# Nanobody variants against Mucorales LAMTOR5

The target was late endosomal/lysosomal adaptor and MAPK and MTOR activator 5 (LAMTOR5) from Mucorales.

Target sequence, possibly one domain of the protein: METELNTTLDNIAGKDGVKGVLIADTAGLCLGSRGIASPESAPFITSVASASRSLQQEPSETDPTITIDYGNSKVIIRNHTGFALAVYF

Starting nanobody, numbered sequentially along the chain: DVQLVESGGGLVQPGGSLRLSCAASGFTGSIKFMSWFRQAPGKEREFIGAIYWFDGQTYYAVSEKGRFTISRDNSKNTLYLQMNSLRPEDTAVYYCAAFLPYGNITYSDSYDYWGQGTLVTVSS

Modelled complex:
């Protein structure tokens, strides 16, 4: 389980343009991170992912993907079952 | 193998400026980040900042805002640290480091390649 998580983090972190990656559980705990992603950001990532689901109009829709664009950098946050994935560009 | 050589350290008065250089040689095709760290006597290595090698985007430790600037010269494979408004607390050995894509950029354990360090002394 931890080896598979680490392999996933390494694969994402190795992609061109990816500067960081973080996986946070629903309690805001960092399950793993790479690059510029600070483990201390996990509670904020979880909070953004959770809040985005509260905006859904249709309960049967897939969970949203959130893009936070700072101009010369961005963070993409995805909801998954049991965790949130943040990728830093 | 990648080799990193720092230079530019020395004695400087409080309020002064200094520019450190880090010359990289060998294979650099897989390196994503290059970084500056420093180590004051009796302390652990402290992250100063990093640069994403391909696009030049910089990232700084929160504690180093405004006085230090990281830059690079692609044509010379050289990393720079411009240090302004130096204080006695900046006295340390300054290290250049290169990061492969594992770990976090602020953790020294994440860096596979290190220079020998260059001493900066800020004193009257």
């Amino acid at each position: 389980m931890e080896t598979e998580l680490n392999t996933t983090l390494d694969n994402i972190a190795g992609k061109d343009g990816v500067k960081g990656v973080l996986i946070a559980d629903t309690a805001g705990l960092c399950l793993g991170s790479r690059g510029i992603a600070s483990p201390e950001s996990a509670p904020f990532i979880t909070s953004v992912a959770s809040a985005s689901r509260s905006l859904q109009q249709e309960p049967s829709e897939t969970d949203p993907t959130i893009t936070i664009d700072y101009g010369n950098s961005k963070v993409i946050i995805r909801n998954h079952t049991g965790f949130a994935l943040a990728v830093y560009f | 193998d990648v080799q990193l050589v720092e230079s530019g350290g020395g004695l400087v008065q409080p309020g002064g400026s200094l520019r450190l250089s880090c010359a990289a040689s060998g294979f650099t095709g897989s390196i994503k980040f290059m970084s500056w760290f420093r180590q004051a006597p009796g302390k652990e290595r402290e992250f100063i900042g990093a640069i994403y090698w391909f696009d030049g985007q910089t990232y700084y430790a929160v504690s180093e805002k405004g006085r230090f600037t990281i830059s690079r010269d692609n044509s010379k494979n050289t990393l720079y640290l411009q240090m302004n408004s130096l204080r006695p607390e900046d006295t340390a050995v300054y290290y250049c480091a290169a990061f492969l894509p594992y770990g976090n950029i602020t953790y020294s354990d994440s860096y596979d390649y290190w220079g020998q360090g260059t001493l900066v002394t800020v004193s009257s």

All structures and outcomes here reflect a computational model's view of the interface, and none was measured in a lab.

## Candidate 1: F33E

Binder Phe33 in CDR1 was swapped for glutamate. The starting design had no reliable placement on the target, so the ring's contacts were unknown. Predicted binding was reduced, and the start remained the running best. The variant could not be placed reliably either, leaving no contacts to explain the difference.

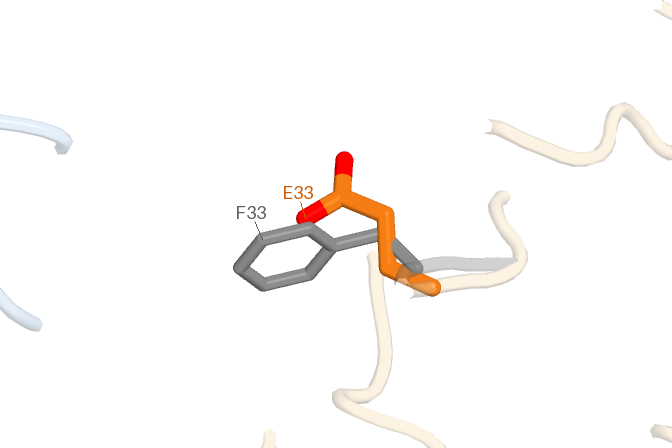
The F33E swap, with the old binder overlaid on the new pose, the old side chain gray and the new one orange; target residues, blue in close-ups, are too distant to be drawn. Here and below, any dashes link polar atoms that lie close in one sampled model; the description keeps to bonds found in a majority of the models.

## Candidate 2: G29S and F54K

Binder Gly29 in CDR1 became serine, and Phe54 in CDR2 became lysine. Neither had assignable contacts in the starting design. Together the swaps were predicted to strengthen binding, and both were carried forward as the running best.

The nanobody now had a credible pose, in which its Lys54 formed a salt bridge with target loop residue Asp16, while Ser29 made no consistent contact. The charge pair was a plausible source of the gain, but neither swap was tried alone.

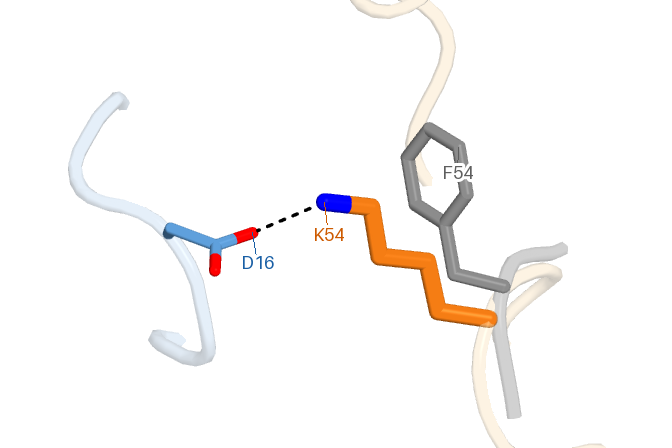
The F54K swap beside target Asp16.

## Candidate 3: G103K

Lysine replaced binder Gly103 in CDR3, whose backbone had been hydrogen-bonded to the backbone of target Gly35. Predicted binding was greatly reduced, so glycine stayed. The complex no longer had a dependable arrangement. Where two backbones approach this closely, there may be no room for a long side chain.

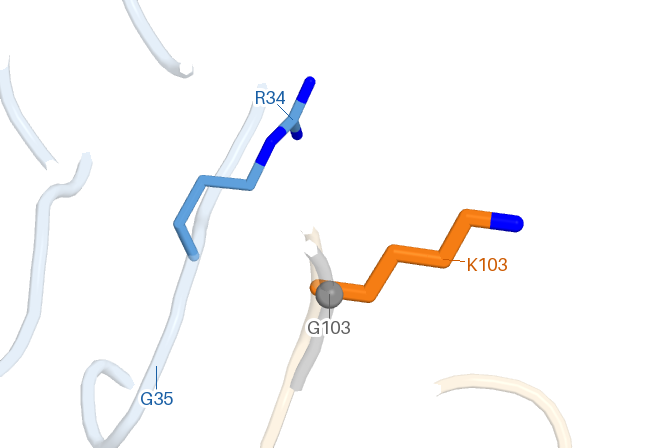
The G103K swap with target Arg34 and Gly35.

## Candidate 4: D55N

Binder Asp55 in CDR2, the salt-bridge partner of target Lys19, became asparagine. This was predicted to weaken binding sharply, and the swap was dropped. The nanobody's position became too uncertain to assign contacts. Asparagine is about the size of aspartate but neutral, which suggested that the negative charge mattered opposite the lysine.

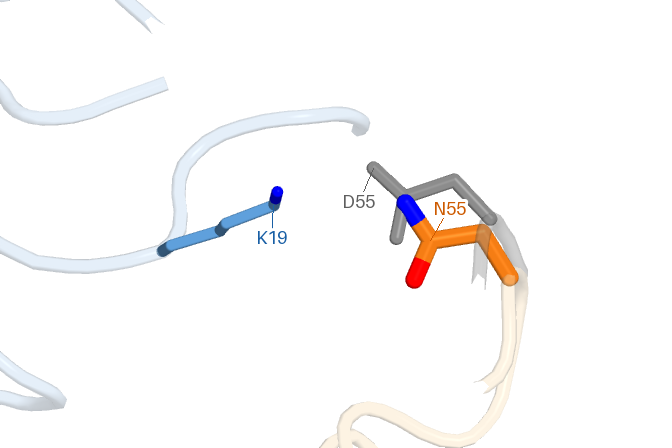
The D55N swap beside target Lys19.

## Candidate 5: S110D

Aspartate replaced binder Ser110, a CDR3 residue with no persistent target contact. Predicted binding improved, and this candidate became the running best. Asp110 did not engage the target consistently either, so direct contacts did not explain the gain. An effect on loop shape or overall charge was possible.

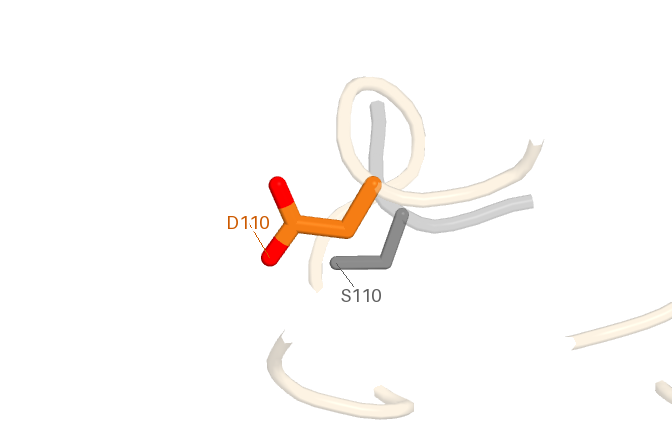
The S110D swap, with no target residue near enough to draw.

## Candidate 6: T106I

Binder Thr106, also in CDR3 and without a regular target partner, became isoleucine. The swap reduced predicted binding and was not kept.

Ile106 found no steady partner, although binder Asn104 gained a hydrogen bond to target Ser33. These contacts did not account for the decline, and they showed that an added hydrogen bond need not mean a better design.

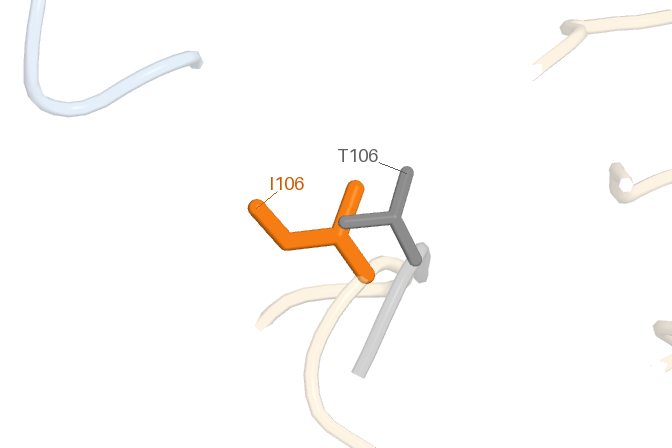
The T106I swap, with no target residue within drawing range.

## Candidate 7: Y102S

The ring of binder Tyr102 in CDR3 had rested against target Asp10, in a helix, and was swapped for serine. Binding was predicted to weaken, so the running best kept tyrosine. Ser102 only grazed target Asp10 and Arg34, probably because it was too short to cover the surface that the ring had covered.

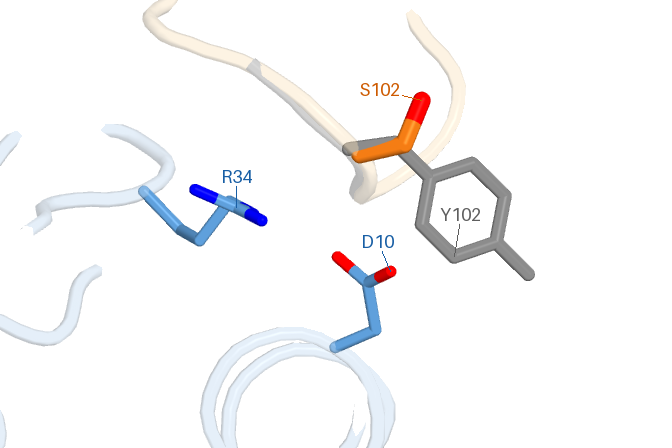
The Y102S swap with target Asp10 and Arg34.

## Candidate 8: G103F

Phenylalanine took the place of binder Gly103, at the CDR3 backbone hydrogen bond to target Gly35. Predicted binding fell steeply, and the candidate was set aside. No trustworthy pose remained. An aromatic ring had fared like the charged lysine, pointing to crowding or backbone geometry more than to charge.

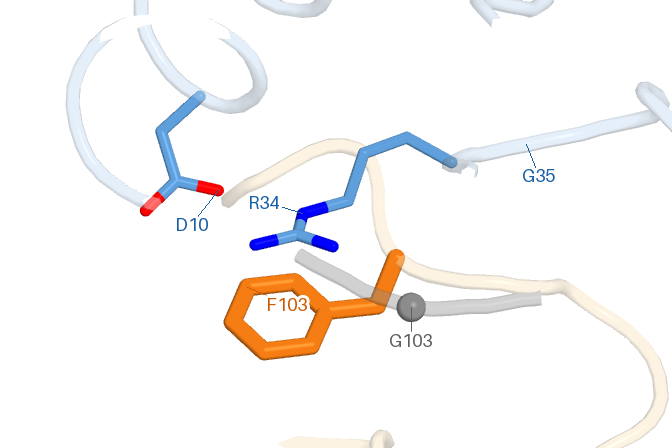
The G103F swap with target Asp10, Arg34 and Gly35.

## Candidate 9: F33Y and P101S

Binder Phe33 in CDR1 became tyrosine, and Pro101 in CDR3 became serine. The phenylalanine had lain against target Lys19 and Ile36, and the proline against target helix residues Ala13 and Gly14. The pair greatly reduced predicted binding, and neither swap was retained.

The variant could not be positioned with confidence. An added hydroxyl might have fitted poorly beside target Ile36, or losing proline might have loosened CDR3 and its contact with the helix. The two effects could not be separated.

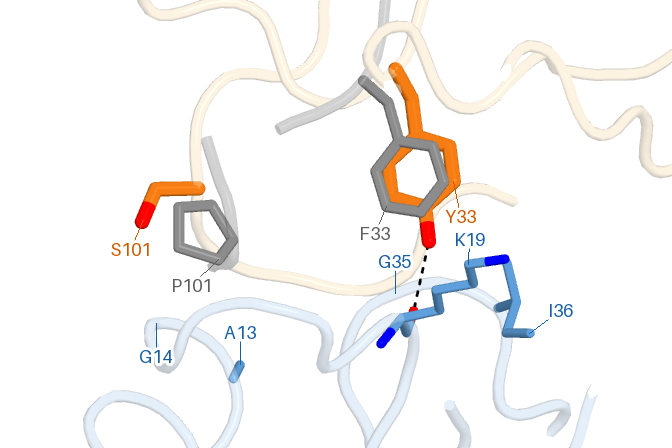
The F33Y and P101S swaps with target Ala13, Gly14, Lys19, Gly35 and Ile36.

## Candidate 10: G103N

Binder Gly103, the backbone partner of target Gly35, was changed to asparagine. The prediction was for much weaker binding, and the running best stood. The interface was no longer well defined. Asparagine is fairly small and can adopt some backbone conformations typical of glycine, so the position appeared to be very restrictive.

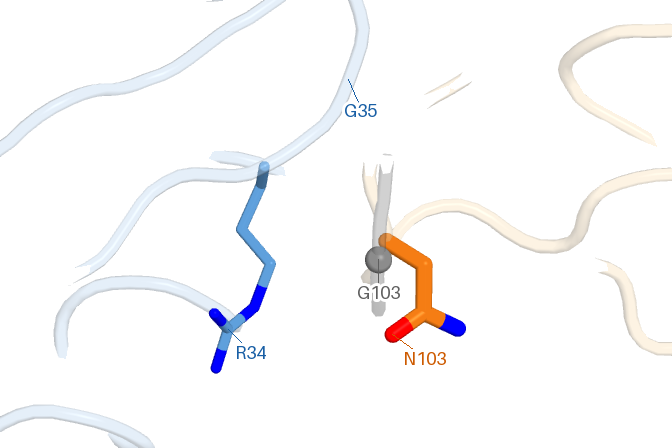
The G103N swap with target Arg34 and Gly35.

## Candidate 11: G103R

This candidate put arginine at binder Gly103, where CDR3 was hydrogen-bonded to target Gly35. Predicted binding was strongly reduced, and the swap was discarded. No reliable contacts could be read. Repulsion from target Arg34 was conceivable, but the neutral replacements had also fared badly, making the loss of glycine the simpler explanation.

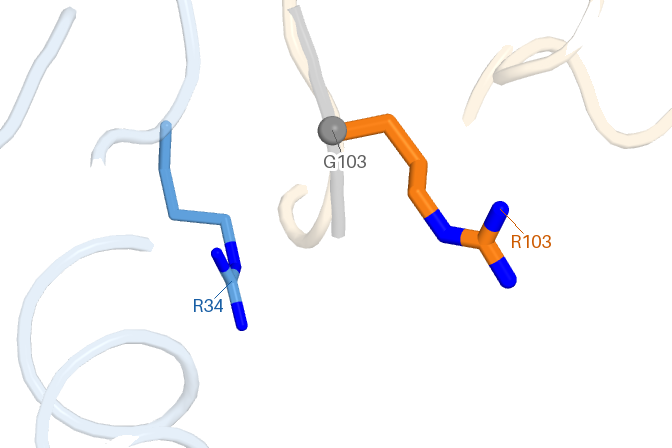
The G103R swap beside target Arg34.

## Candidate 12: Y102I and N104G

In the binder's CDR3, Tyr102 became isoleucine and Asn104 became glycine. The tyrosine had leaned on target Asp10, and the asparagine had hydrogen-bonded to the backbone of target Ala37. The combination was predicted to weaken binding severely and was not carried forward.

The binding pose became uncertain. Removing a ring and a polar side chain on either side of binder Gly103 may have cost contacts and made the loop more flexible, though the share of each swap was unknown.

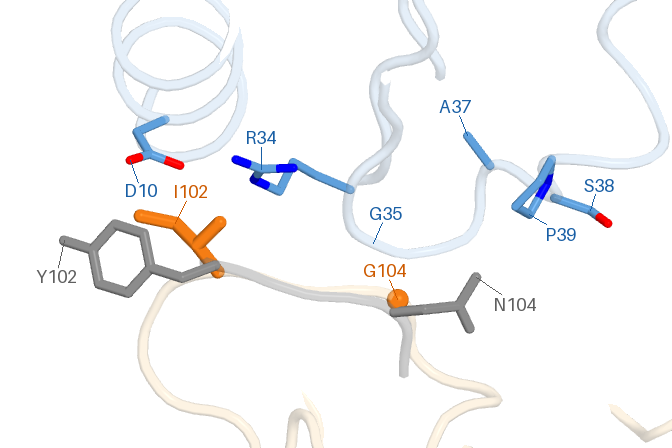
The Y102I and N104G swaps with target Asp10, Arg34, Gly35, Ala37, Ser38 and Pro39.

## Candidate 13: F99L

Leucine replaced binder Phe99 in CDR3, which had sat against target Gly35. Predicted binding was greatly improved, making this the running best, with G29S, F54K and S110D already in place.

Leu99 itself had no lasting target contact. However, binder Phe33 now reached target Gly35, and binder Asn104 gained a hydrogen bond to target Ser33. The smaller hydrophobic side chain may have let the neighbouring loops settle closer to the target. The same hydrogen bond had appeared with T106I, so it was unlikely to be the whole explanation.

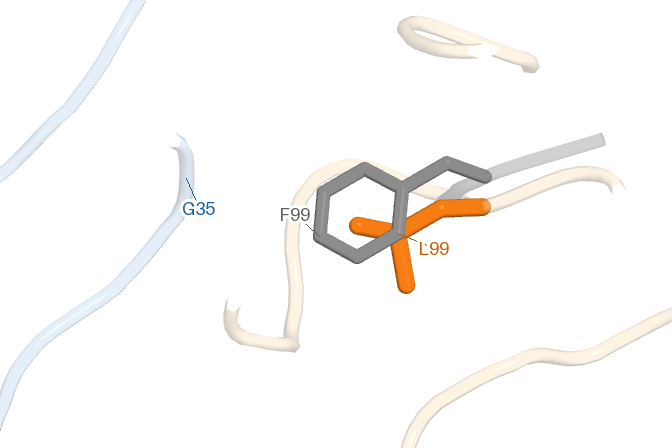
The F99L swap beside target Gly35.

## Candidate 14: G103Y

Binder Gly103, still bonded through its backbone to target Gly35, was swapped for tyrosine. A large reduction in predicted binding followed, and glycine was retained. The nanobody again lacked a convincing placement. Whatever adjustment Leu99 had allowed, it apparently had not made room for a ring here.

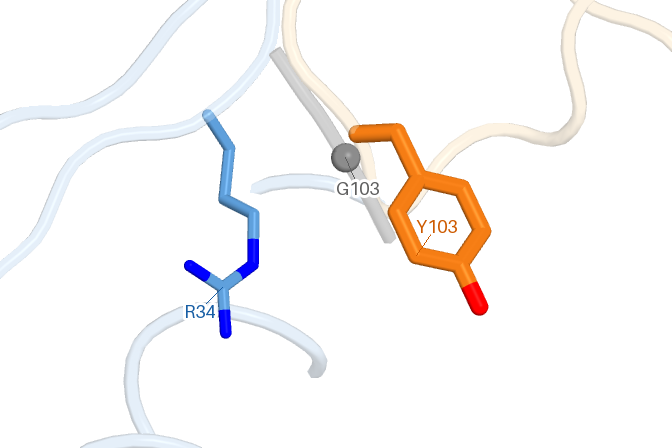
The G103Y swap beside target Arg34.

## Candidate 15: K32Y

Binder Lys32 in CDR1, which had hydrogen-bonded to the backbone of target Ala13, Lys15 and Val18, became tyrosine. Predicted binding was essentially unchanged, and the running best kept lysine.

Tyr32 lay against target Ala13 and Gly35 and hydrogen-bonded to the backbone of Val18, Lys19 and Gly20. Binder Tyr52 gained packing against target Gly17, while binder Phe33 lost its contact with target Gly35. One set of interactions seemed to have been traded for another of similar value.

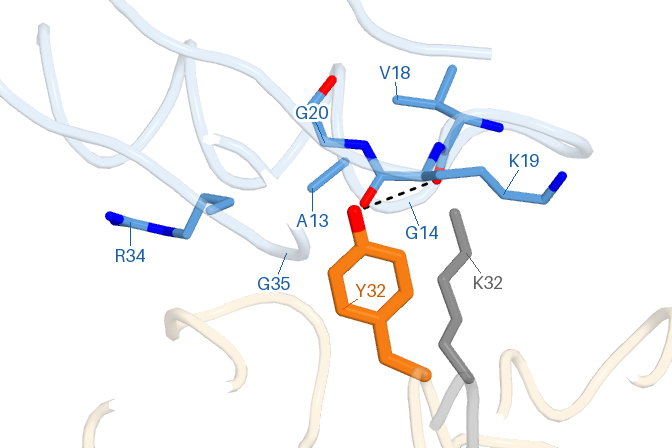
The K32Y swap with target Ala13, Gly14, Val18, Lys19, Gly20, Arg34 and Gly35.

## Candidate 16: F33V

Valine replaced binder Phe33, whose ring had contacted target Lys19, Gly35 and Ile36. This was predicted to weaken binding greatly, so phenylalanine stayed. The variant had no dependable pose. Valine is hydrophobic but short and branched, and probably could not span the same patch.

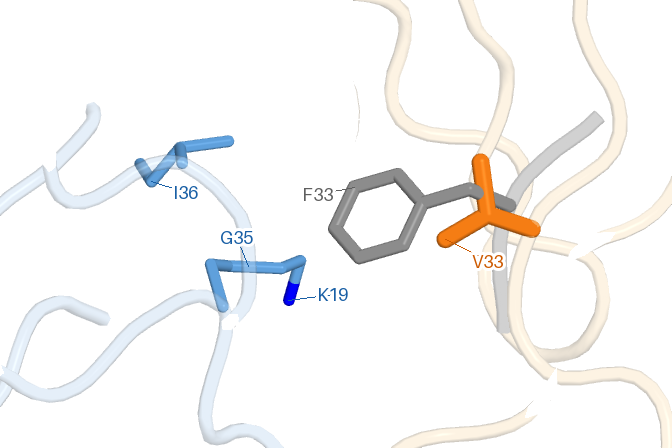
The F33V swap with target Lys19, Gly35 and Ile36.

## Candidate 17: Q57D

Binder Gln57 in CDR2, which had only brushed target Lys19, became aspartate. Predicted binding stayed about the same, and the swap was not adopted. Asp57 formed a salt bridge with target Lys19. Because binder Asp55 already paired with that lysine, another negative charge may have had little to add.

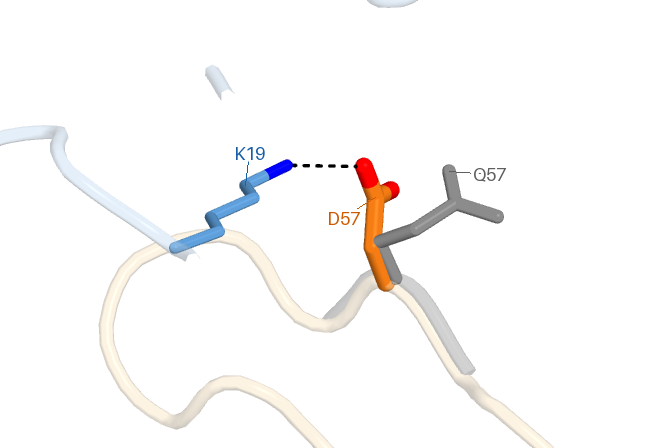
The Q57D swap beside target Lys19.

## Candidate 18: D55N

Asparagine again replaced binder Asp55 at its salt bridge with target Lys19, now in a design carrying S110D and F99L. Predicted binding was reduced, though less severely than in candidate 4, and aspartate was kept.

Asn55 made only marginal contact with target Lys19, while binder Gln57 gained a hydrogen bond to it. That bond and a better-supported interface may have cushioned the loss without replacing the charge pair.

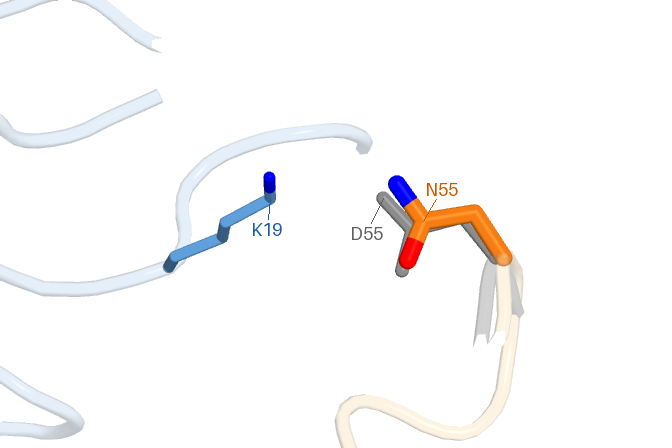
The D55N swap with target Lys19.

## The overall best: G29S, F54K, F99L and S110D

Candidate 13 was the best design. Its predicted binding was greatly improved over the start, and its interface was modelled with moderate confidence.

Its sequence: DVQLVESGGGLVQPGGSLRLSCAASGFTSSIKFMSWFRQAPGKEREFIGAIYWKDGQTYYAVSEKGRFTISRDNSKNTLYLQMNSLRPEDTAVYYCAALLPYGNITYSDDYDYWGQGTLVTVSS

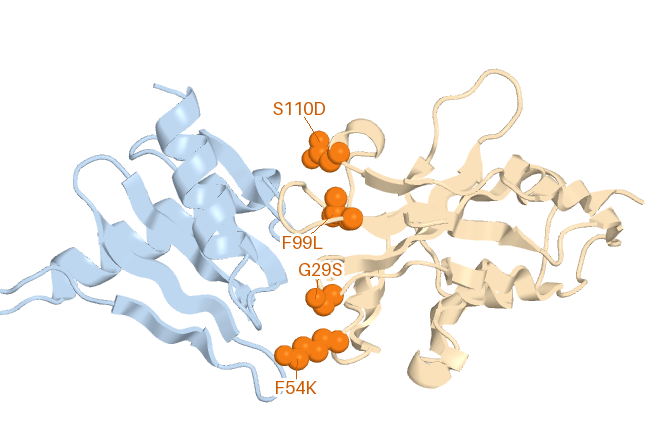
The whole final complex, with the target pale blue, the binder pale orange and the side chains that differ from the start as orange spheres.

## What the predictions favored against this target

In CDR3, the predictions favored close backbone pairing, with binder Gly103 and Ile105 both hydrogen-bonded to target Gly35. Around them, binder Pro101 and Tyr102 covered the target helix at Ala13, Gly14 and Asp10, and binder Asn104 bonded to target Ser33 and the Ala37 backbone. Leucine was preferred to phenylalanine at binder position 99, aspartate to serine at 110 and threonine to isoleucine at 106, although none of the preferred residues contacted the target steadily.

In CDR1, they favored phenylalanine at 33, against target Lys19, Gly35 and Ile36. Binder position 32 accepted lysine or tyrosine, both able to donate hydrogen bonds to the target backbone.

In CDR2, the favored design carried complementary charges: binder Asp55 opposite target Lys19, and binder Lys54, introduced only alongside G29S, opposite target Asp16. Binder Tyr52 also met target Gly17 and Lys19, and binder Tyr59 met target Ile36, but neither tyrosine was varied.

The predictions argued against adding a side chain at binder position 103, removing the ring at 33 or 102, neutralizing Asp55, or making the paired swaps F33Y with P101S and Y102I with N104G.